# Shaping a minibinder for a Thermotogae protein

The target is a putative polyhydroxyalkanoic acid system protein (PHA_gran_rgn) from Thermotogae, possibly one domain of it: MKELRVHVVHKLGLSEARRRLEEKMGELMEQYEGKFTLESTWKDNTLLFKLAAMGVKTEGTLEIKDTTVTLSGTVPLVAIAFKKRIEESIKRDLEEILRV

The starting design is a 78-residue helical minibinder: MSEEERRRRRKRQARAFFERVAEFLSDDVRREIEERIDEFEDAEELARFILEKEENAIILLLVVFFYAAAVAAYEAEQ

A model of the two together, with the target as the first chain:
């Protein structure tokens, strides 16, 4: 497994950023019901998560602060060549969620 | 096993991989792959094509998970 890391700057403040991210996660869980499993636990404003599909597992953290959000996670080693493209897509999605 | 047999096996694996991920792809990307499936040499080439065409991060992650599963299945056959 290799680490993914995505860092986004925003102007929402912690409470609104967390609200939007929680709302989006709920929408994704509903949209992709049965296609993946997500286990998550909040520690303060950092979400600890485990994602699984097709017998493949990854885990990571989503850290929410007043002006930043940082996603850290892992990819399967066989998919390391795709790491940058996945990071770019995640960054774009987070920027969209967190725009003013 | 001959080189031609290995090539046919890799193409079979690419098709099997595609069949597993097709339902997640946008209609345009799925149809383009269906029309061009014989042009892909293996699952890696197909995965790279999908990851370049699809922009939704969740779809990309699902595709990566299915690709990792396909690689594991191929290695079990070796």
């Amino acid at each position: 497994m290799k680490e993914l890391r995505v860092h986004v700057v925003h102007k929402l403040g912690l409470s609104e950023a967390r609200r939007r991210l929680e709302e989006k996660m709920g929408e994704l869980m509903e949209q992709y019901e049965g296609k993946f499993t997500l286990e998550s636990t909040w520690k303060d404003n950092t979400l600890l998560f485990k994602l699984a599909a097709m017998g493949v597992k990854t885990e990571g953290t989503l850290e929410i602060k007043d002006t930043t959000v940082t996603l850290s996670g892992t990819v399967p080693l066989v998919a390391i060549a795709f790491k940058k493209r996945i990071e770019e897509s995640i960054k774009r999605d987070l920027e969209e969620i967190l725009r003013v | 096993m001959s080189e031609e047999e290995r090539r046919r096996r890799r193409k079979r694996q690419a098709r099997a991989f595609f069949e597993r991920v097709a339902e997640f792809l946008s209609d345009d990307v799925r149809r383009e792959i269906e029309e061009r499936i014989d042009e892909f040499e293996d699952a890696e080439e197909l995965a790279r094509f999908i990851l370049e065409k699809e922009e939704n991060a969740i779809i990309l992650l699902l595709v990566v998970f299915f690709y990792a599963a396909a690689v594991a299945a191929y290695e079990a056959e070796q």

The site on the target is a largely hydrophobic patch. Helices contribute L28, Y32, F82, I86 and I90, strands add L51, A53 and V56, and loops supply F36, M54 and P76. Polar K35, R85, S89, R92 and D93 line its edges. The binder lays helix 4 across the patch, flanked by helices 1 and 3.

Every structure and binding effect here is computed, not measured. Mutations are always in the binder, and each variant is compared with the baseline, the best design up to that point.

## The polar edges and the helices between them

What do F24K, E52R and Y67Q do together?

Prediction: They are strongly deleterious. In the baseline, F24 on helix 1 rests against target K35, E52 on helix 3 forms a salt bridge with target R85, and Y67 on helix 4 meets target F82. The variant cannot be placed reliably on the target. Setting positive charges beside two positive residues is a plausible cause, though losing the aromatic ring at 67 may also matter.

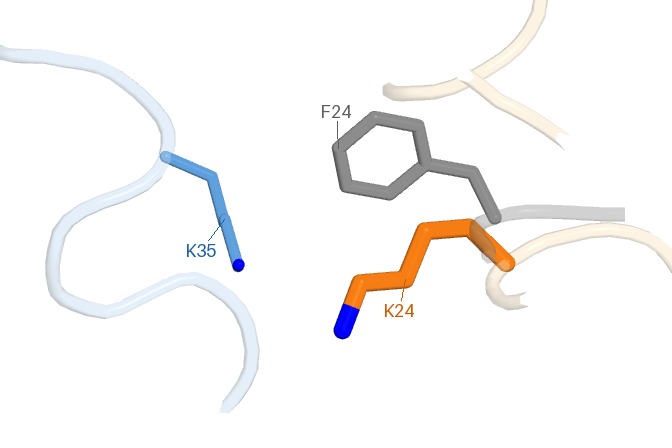
F24K near target K35, with the variant laid onto the earlier design's pose, the old side chain gray, the new one orange and the target's residues blue. Dashes in these pictures mark polar contacts in a single prediction; the text counts only contacts that most of the models share.

How does R48Y on helix 3 fare with Y67F?

Prediction: Affinity is lower. Both positions touch target F82 before and after, and binder V64 and F65 even add contacts with target F82 and P76, respectively. Surrounding a phenylalanine with aromatic rings sounds reasonable, and the contacts do not explain the loss.

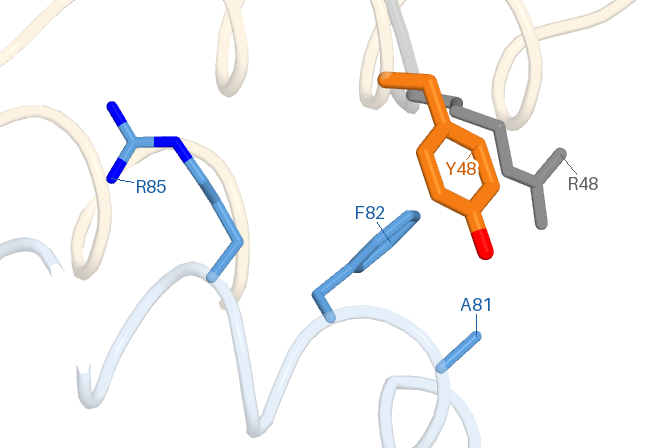
R48Y beside target A81, F82 and R85.

What about E52D, A57Q and A68F?

Prediction: Affinity decreases sharply, and no dependable binding mode emerges. In the baseline, A57 begins helix 4, nestled against target S89 and I90 and making backbone hydrogen bonds to S89 and D93. Binder A68 sits on target P76. Larger side chains may crowd either spot, while the shorter aspartate at 52 may struggle to reach target R85.

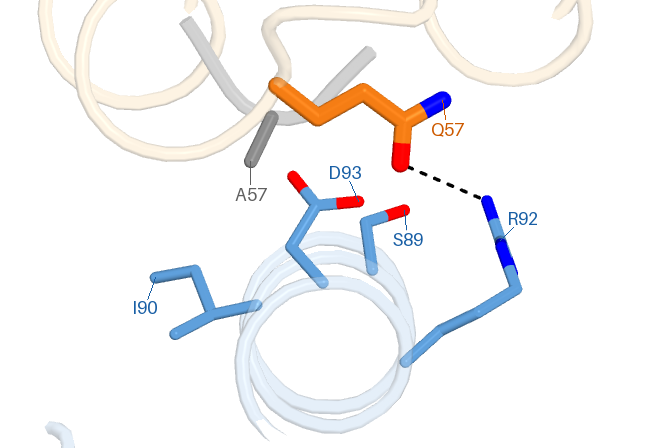
A57Q among target S89, I90, R92 and D93.

What happens with R20A, E55M and Y67E?

Prediction: The combination is strongly deleterious, leaving the binder's position uncertain. R20 on helix 1 only grazes target M54 in the baseline, but E55, in the loop before helix 4, has a salt bridge to target R92 and a backbone hydrogen bond to S89. Methionine cannot form that bridge, and glutamate at 67 brings a charge toward hydrophobic target F82. Either could be costly.

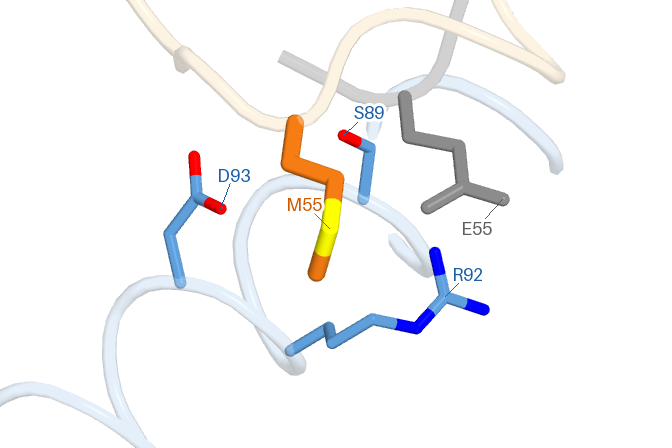
E55M near target S89, R92 and D93.

And if E52D comes with L60F and A69T on helix 4?

Prediction: Affinity is much lower. In the baseline, L60 leans on target S89, and A69 brushes target M54 and V56. The variant has no trustworthy pose to inspect. Both helix 4 mutations add bulk, and E52D again shortens the partner of target R85, but their effects cannot be separated.

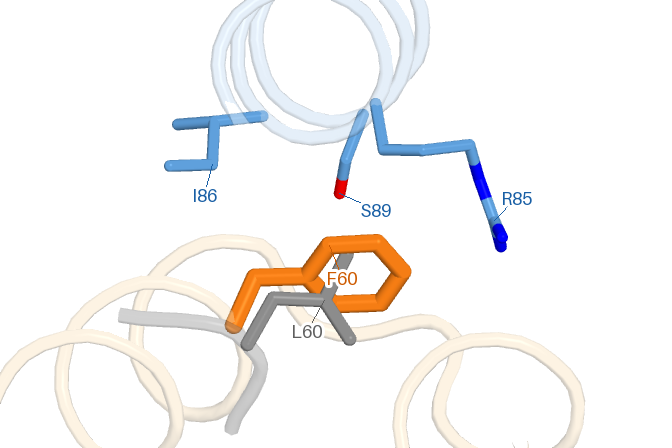
L60F next to target R85, I86 and S89.

What does F24L do alone?

Prediction: Affinity increases, and this becomes the baseline. Leucine keeps the contact with target K35, whose long hydrocarbon stem can accommodate a nonpolar neighbor. Elsewhere, binder R20 settles against target M54, I59 against Y32, and V64 against F82. The smaller side chain may let the whole binder seat more closely.

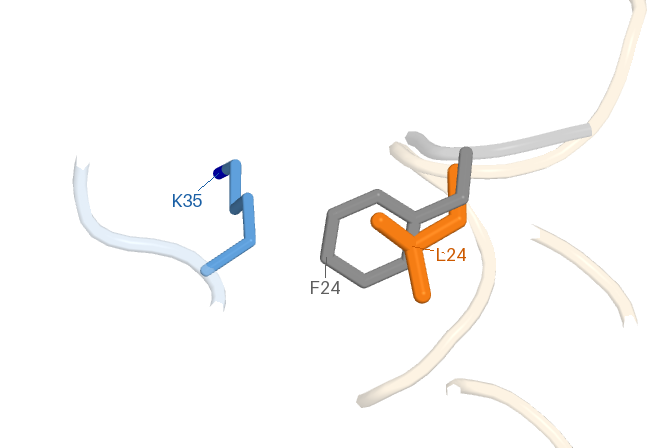
F24L beside target K35.

## Helix 4 and the hydrophobic patch

How do I58M and L60F fare on helix 4?

Prediction: They are strongly deleterious. Methionine keeps the contacts of I58 with target L28 and Y32 and adds F36. Phenylalanine at 60 spreads from target R85 onto I86 and S89. The extra contacts do not account for the decline. L60F has now appeared in two poor variants, which makes its bulk suspect, although it is never tested alone.

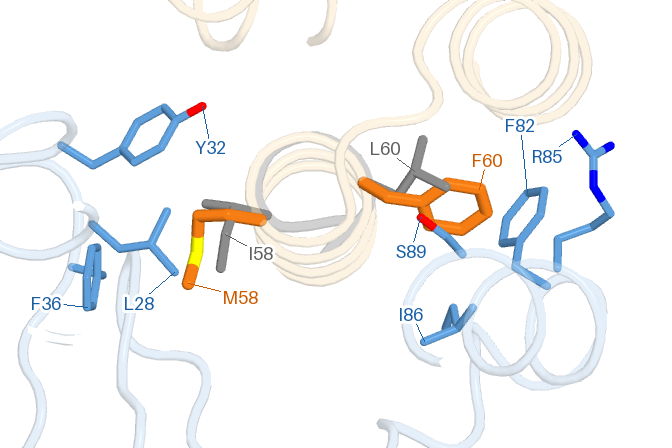
I58M and L60F with target L28, Y32, F36, R85, I86 and S89.

What about D27E on helix 2, together with I58L and I59V?

Prediction: Affinity is higher, and all three mutations join the baseline. Position 27 makes no lasting contact with the target in either form. L58 reaches target F36 as well as L28 and Y32, while V59 stays on Y32. Farther along, binder V64 gains target A79, F65 gains K57, and A69 gains M54. Leucine's shape and preference for helices may suit this hydrophobic corner, but the credit belongs to the set.

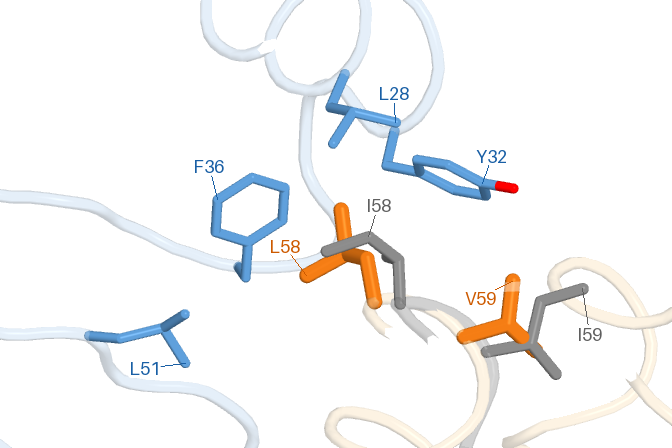
I58L and I59V near target L28, Y32 and F36.

What follows from L62I, V64M and Y67L, all on helix 4?

Prediction: Affinity decreases steeply. L62 lies against target F36, whereas isoleucine only skims it and K35. Methionine at 64 picks up target V75 and P76 but leaves F82, and leucine at 67 hardly reaches target V78 and F82, both of which tyrosine covers. Binder A47 also loses target F82, and A57 loses its hydrogen bond to target D93. A new backbone hydrogen bond from binder E52 to target R85 seems poor compensation for uncovering F82.

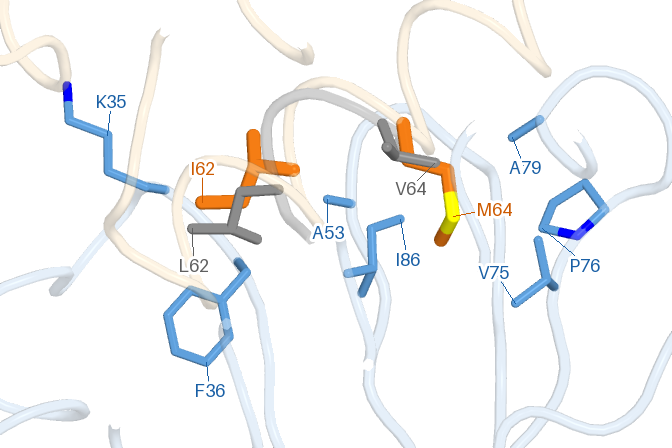
V64M and L62I with target F36, V75, P76, A79 and I86.

## Around target K35 and D93

What does E23W do on helix 1?

Prediction: It is deleterious. Glutamate both touches target K35 and forms a salt bridge with it, while tryptophan keeps only the touch. Binder L24 also loses K35, and F65 and Y67 lose target K57 and V78, respectively. This single mutation suggests that the lysine is better served by an opposite charge than by a large ring.

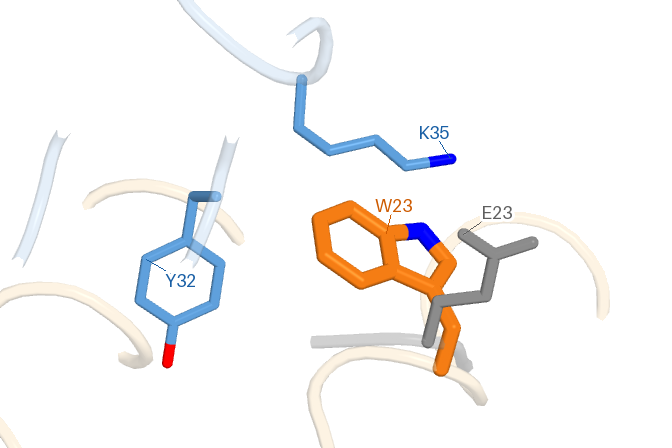
E23W beside target Y32 and K35.

What if L24F restores the original residue?

Prediction: Affinity is lower. Either side chain contacts target Y32 and K35 here, but with phenylalanine, binder V59 loses target Y32, F65 loses K57, and A69 loses M54. The comparison has now favored leucine in both directions, possibly because the ring disturbs how helix 4 sits.

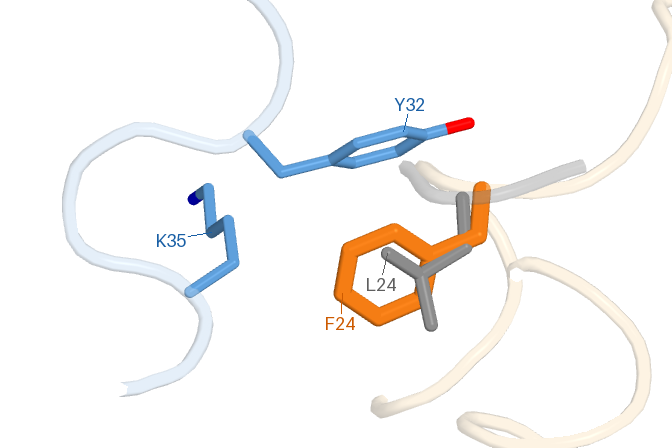
L24F next to target Y32 and K35.

How do A57E and A69F fare on helix 4?

Prediction: The pair is strongly deleterious. E57 still touches target I90, but loses the backbone hydrogen bonds to S89 and D93 and puts its negative charge close to D93. F69 gives up alanine's contact with target M54 and only grazes V56. Binder L58, L60 and F65 shed contacts too. Repulsion and crowding at 57 are plausible causes, though A69F may contribute.

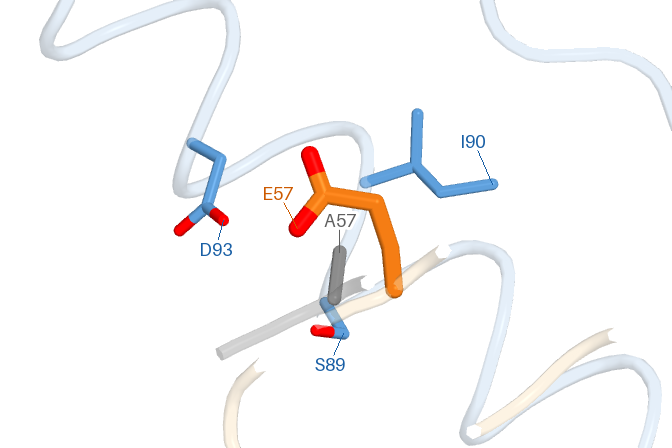
A57E with target S89, I90 and D93.

What happens when L24W accompanies A69S?

Prediction: Affinity decreases. Tryptophan retains target K35 but loses Y32, and serine at 69 slips away from target M54. Binder F65 also parts from target L51 and K57. The result fits a preference for a medium-sized residue at 24, although the more polar serine could share the blame.

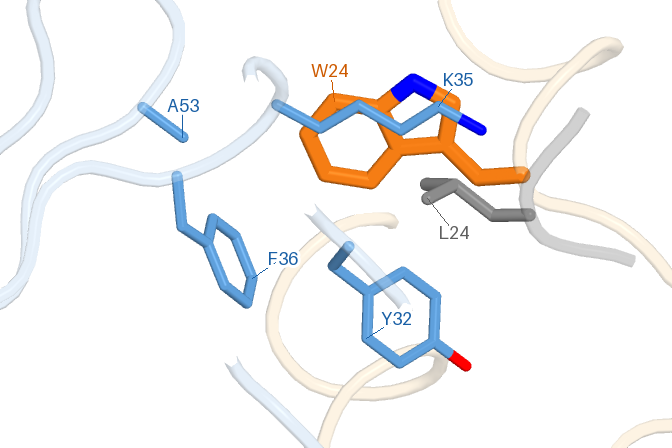
L24W near target Y32, K35 and F36.

What does N56L do in the loop before helix 4?

Prediction: Affinity is far lower. N56 makes only glancing contact with target Y32, S89 and D93, yet the leucine variant has no reliable placement. Asparagine often caps the start of a helix, so it may hold the neighboring A57 backbone in position for its hydrogen bonds. A residue can matter while hardly touching the target.

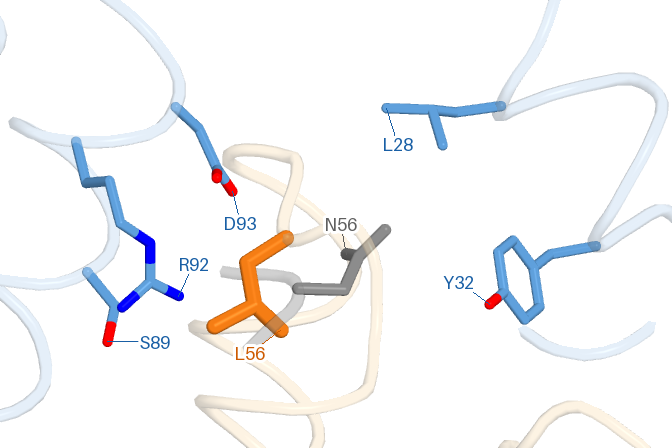
N56L among target Y32, S89, R92 and D93.

## Around target P76 and F82

How does A68V fare on helix 4?

Prediction: It is neutral, so the baseline keeps alanine. Valine extends the contact with target P76 to V56 and V78, while binder V64 loses target A79 and Y67 loses V78. There seems to be room for a little more bulk, with the gains offset nearby.

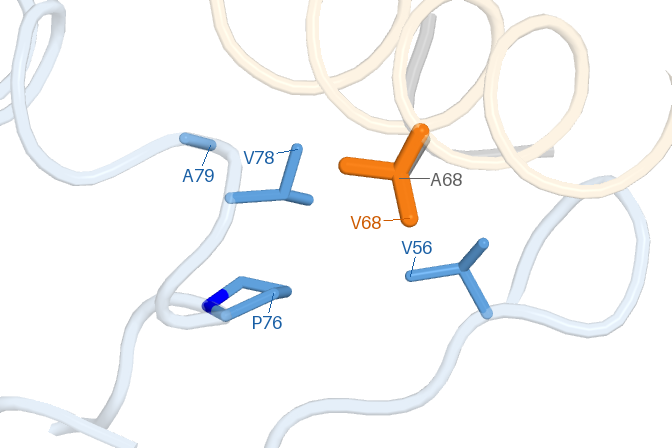
A68V with target V56, P76 and V78.

What do A47V on helix 3 and F65L on helix 4 do together?

Prediction: They are beneficial, and both enter the baseline. Position 47 stays on target F82, now with more hydrophobic surface to offer. F65 spans target L51, A52, A53, V56, K57, T58 and P76, whereas leucine keeps just A53 and P76. Binder A68 gains target V56, and A69 loses M54. Valine may cover F82 better, or leucine may fit more comfortably against the strands, but neither is tested alone.

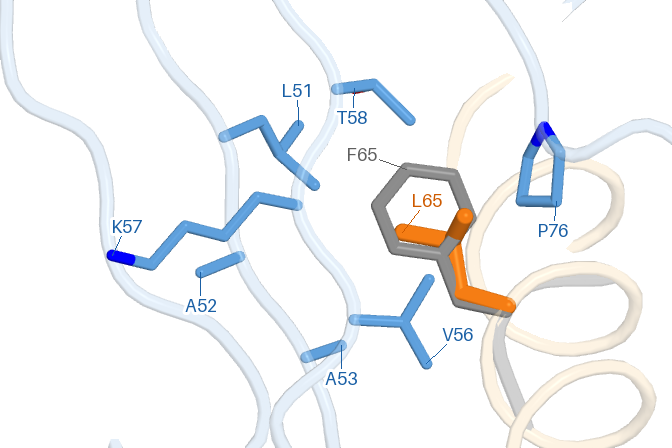
F65L against target L51, A53, V56, T58 and P76.

What does R48A do on helix 3?

Prediction: The effect is neutral, and the baseline keeps arginine. Alanine still touches target F82. Binder V64 and Y67 lose F82, while V64 gains target P76 and L65 gains target L51 and V56. Arginine's length and charge appear dispensable here.

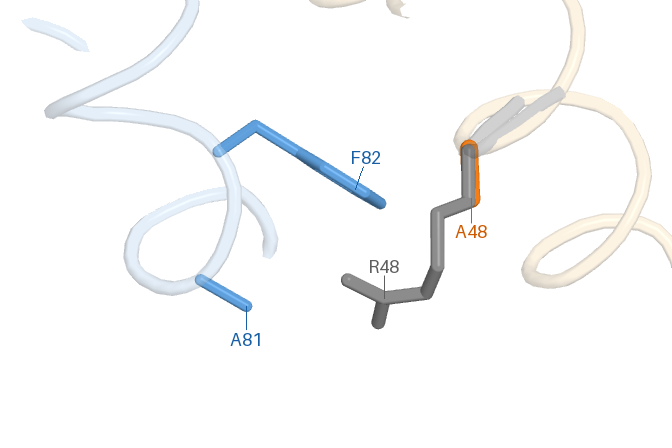
R48A beside target A81 and F82.

## What this target wants from a binder

The best design carries F24L, D27E, A47V, I58L, I59V and F65L: MSEEERRRRRKRQARAFFERVAELLSEDVRREIEERIDEFEDAEELVRFILEKEENALVLLLVVLFYAAAVAAYEAEQ

Its modelled interface is confident, and its predicted affinity is much higher than that of the starting design.

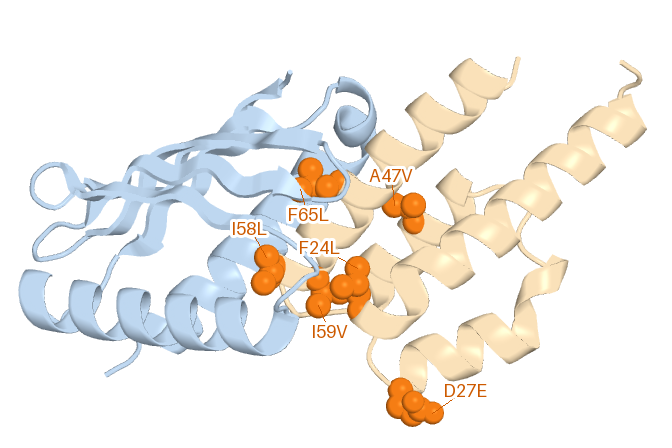
The final complex, with the target pale blue, the binder pale orange and side chains that differ from the start shown as orange spheres.

The predictions favor a hydrophobic helix 4 built largely from small and medium side chains. Binder L58, V59 and L62 cover the target's L28, Y32 and F36 corner, while L65 and A68 meet target P76 and the strands. Aromatics keep a place, with binder F66 on target A53 and M54, and Y67 on V78 and F82. Binder V47, L51 and V64 also gather around target F82, and position 48 accepts arginine or alanine.

At the edges, the models favor acidic partners for the target's basic residues: binder E23 for K35 and, with less direct evidence, E55 for R92. They prefer leucine to an aromatic at 24 and asparagine to leucine at 56. Small A57 sits where its backbone can hydrogen bond to target S89 and D93.

The predictions argue against trading E23's charge for a bulky ring. From combined mutations, they also caution against like charges near target K35, R85 or D93, extra bulk at binder positions 57, 60 and 69, and replacing E52 or Y67. Added contacts alone are a poor guide, since predicted affinity can fall as a side chain touches more of the target and rise as one touches less.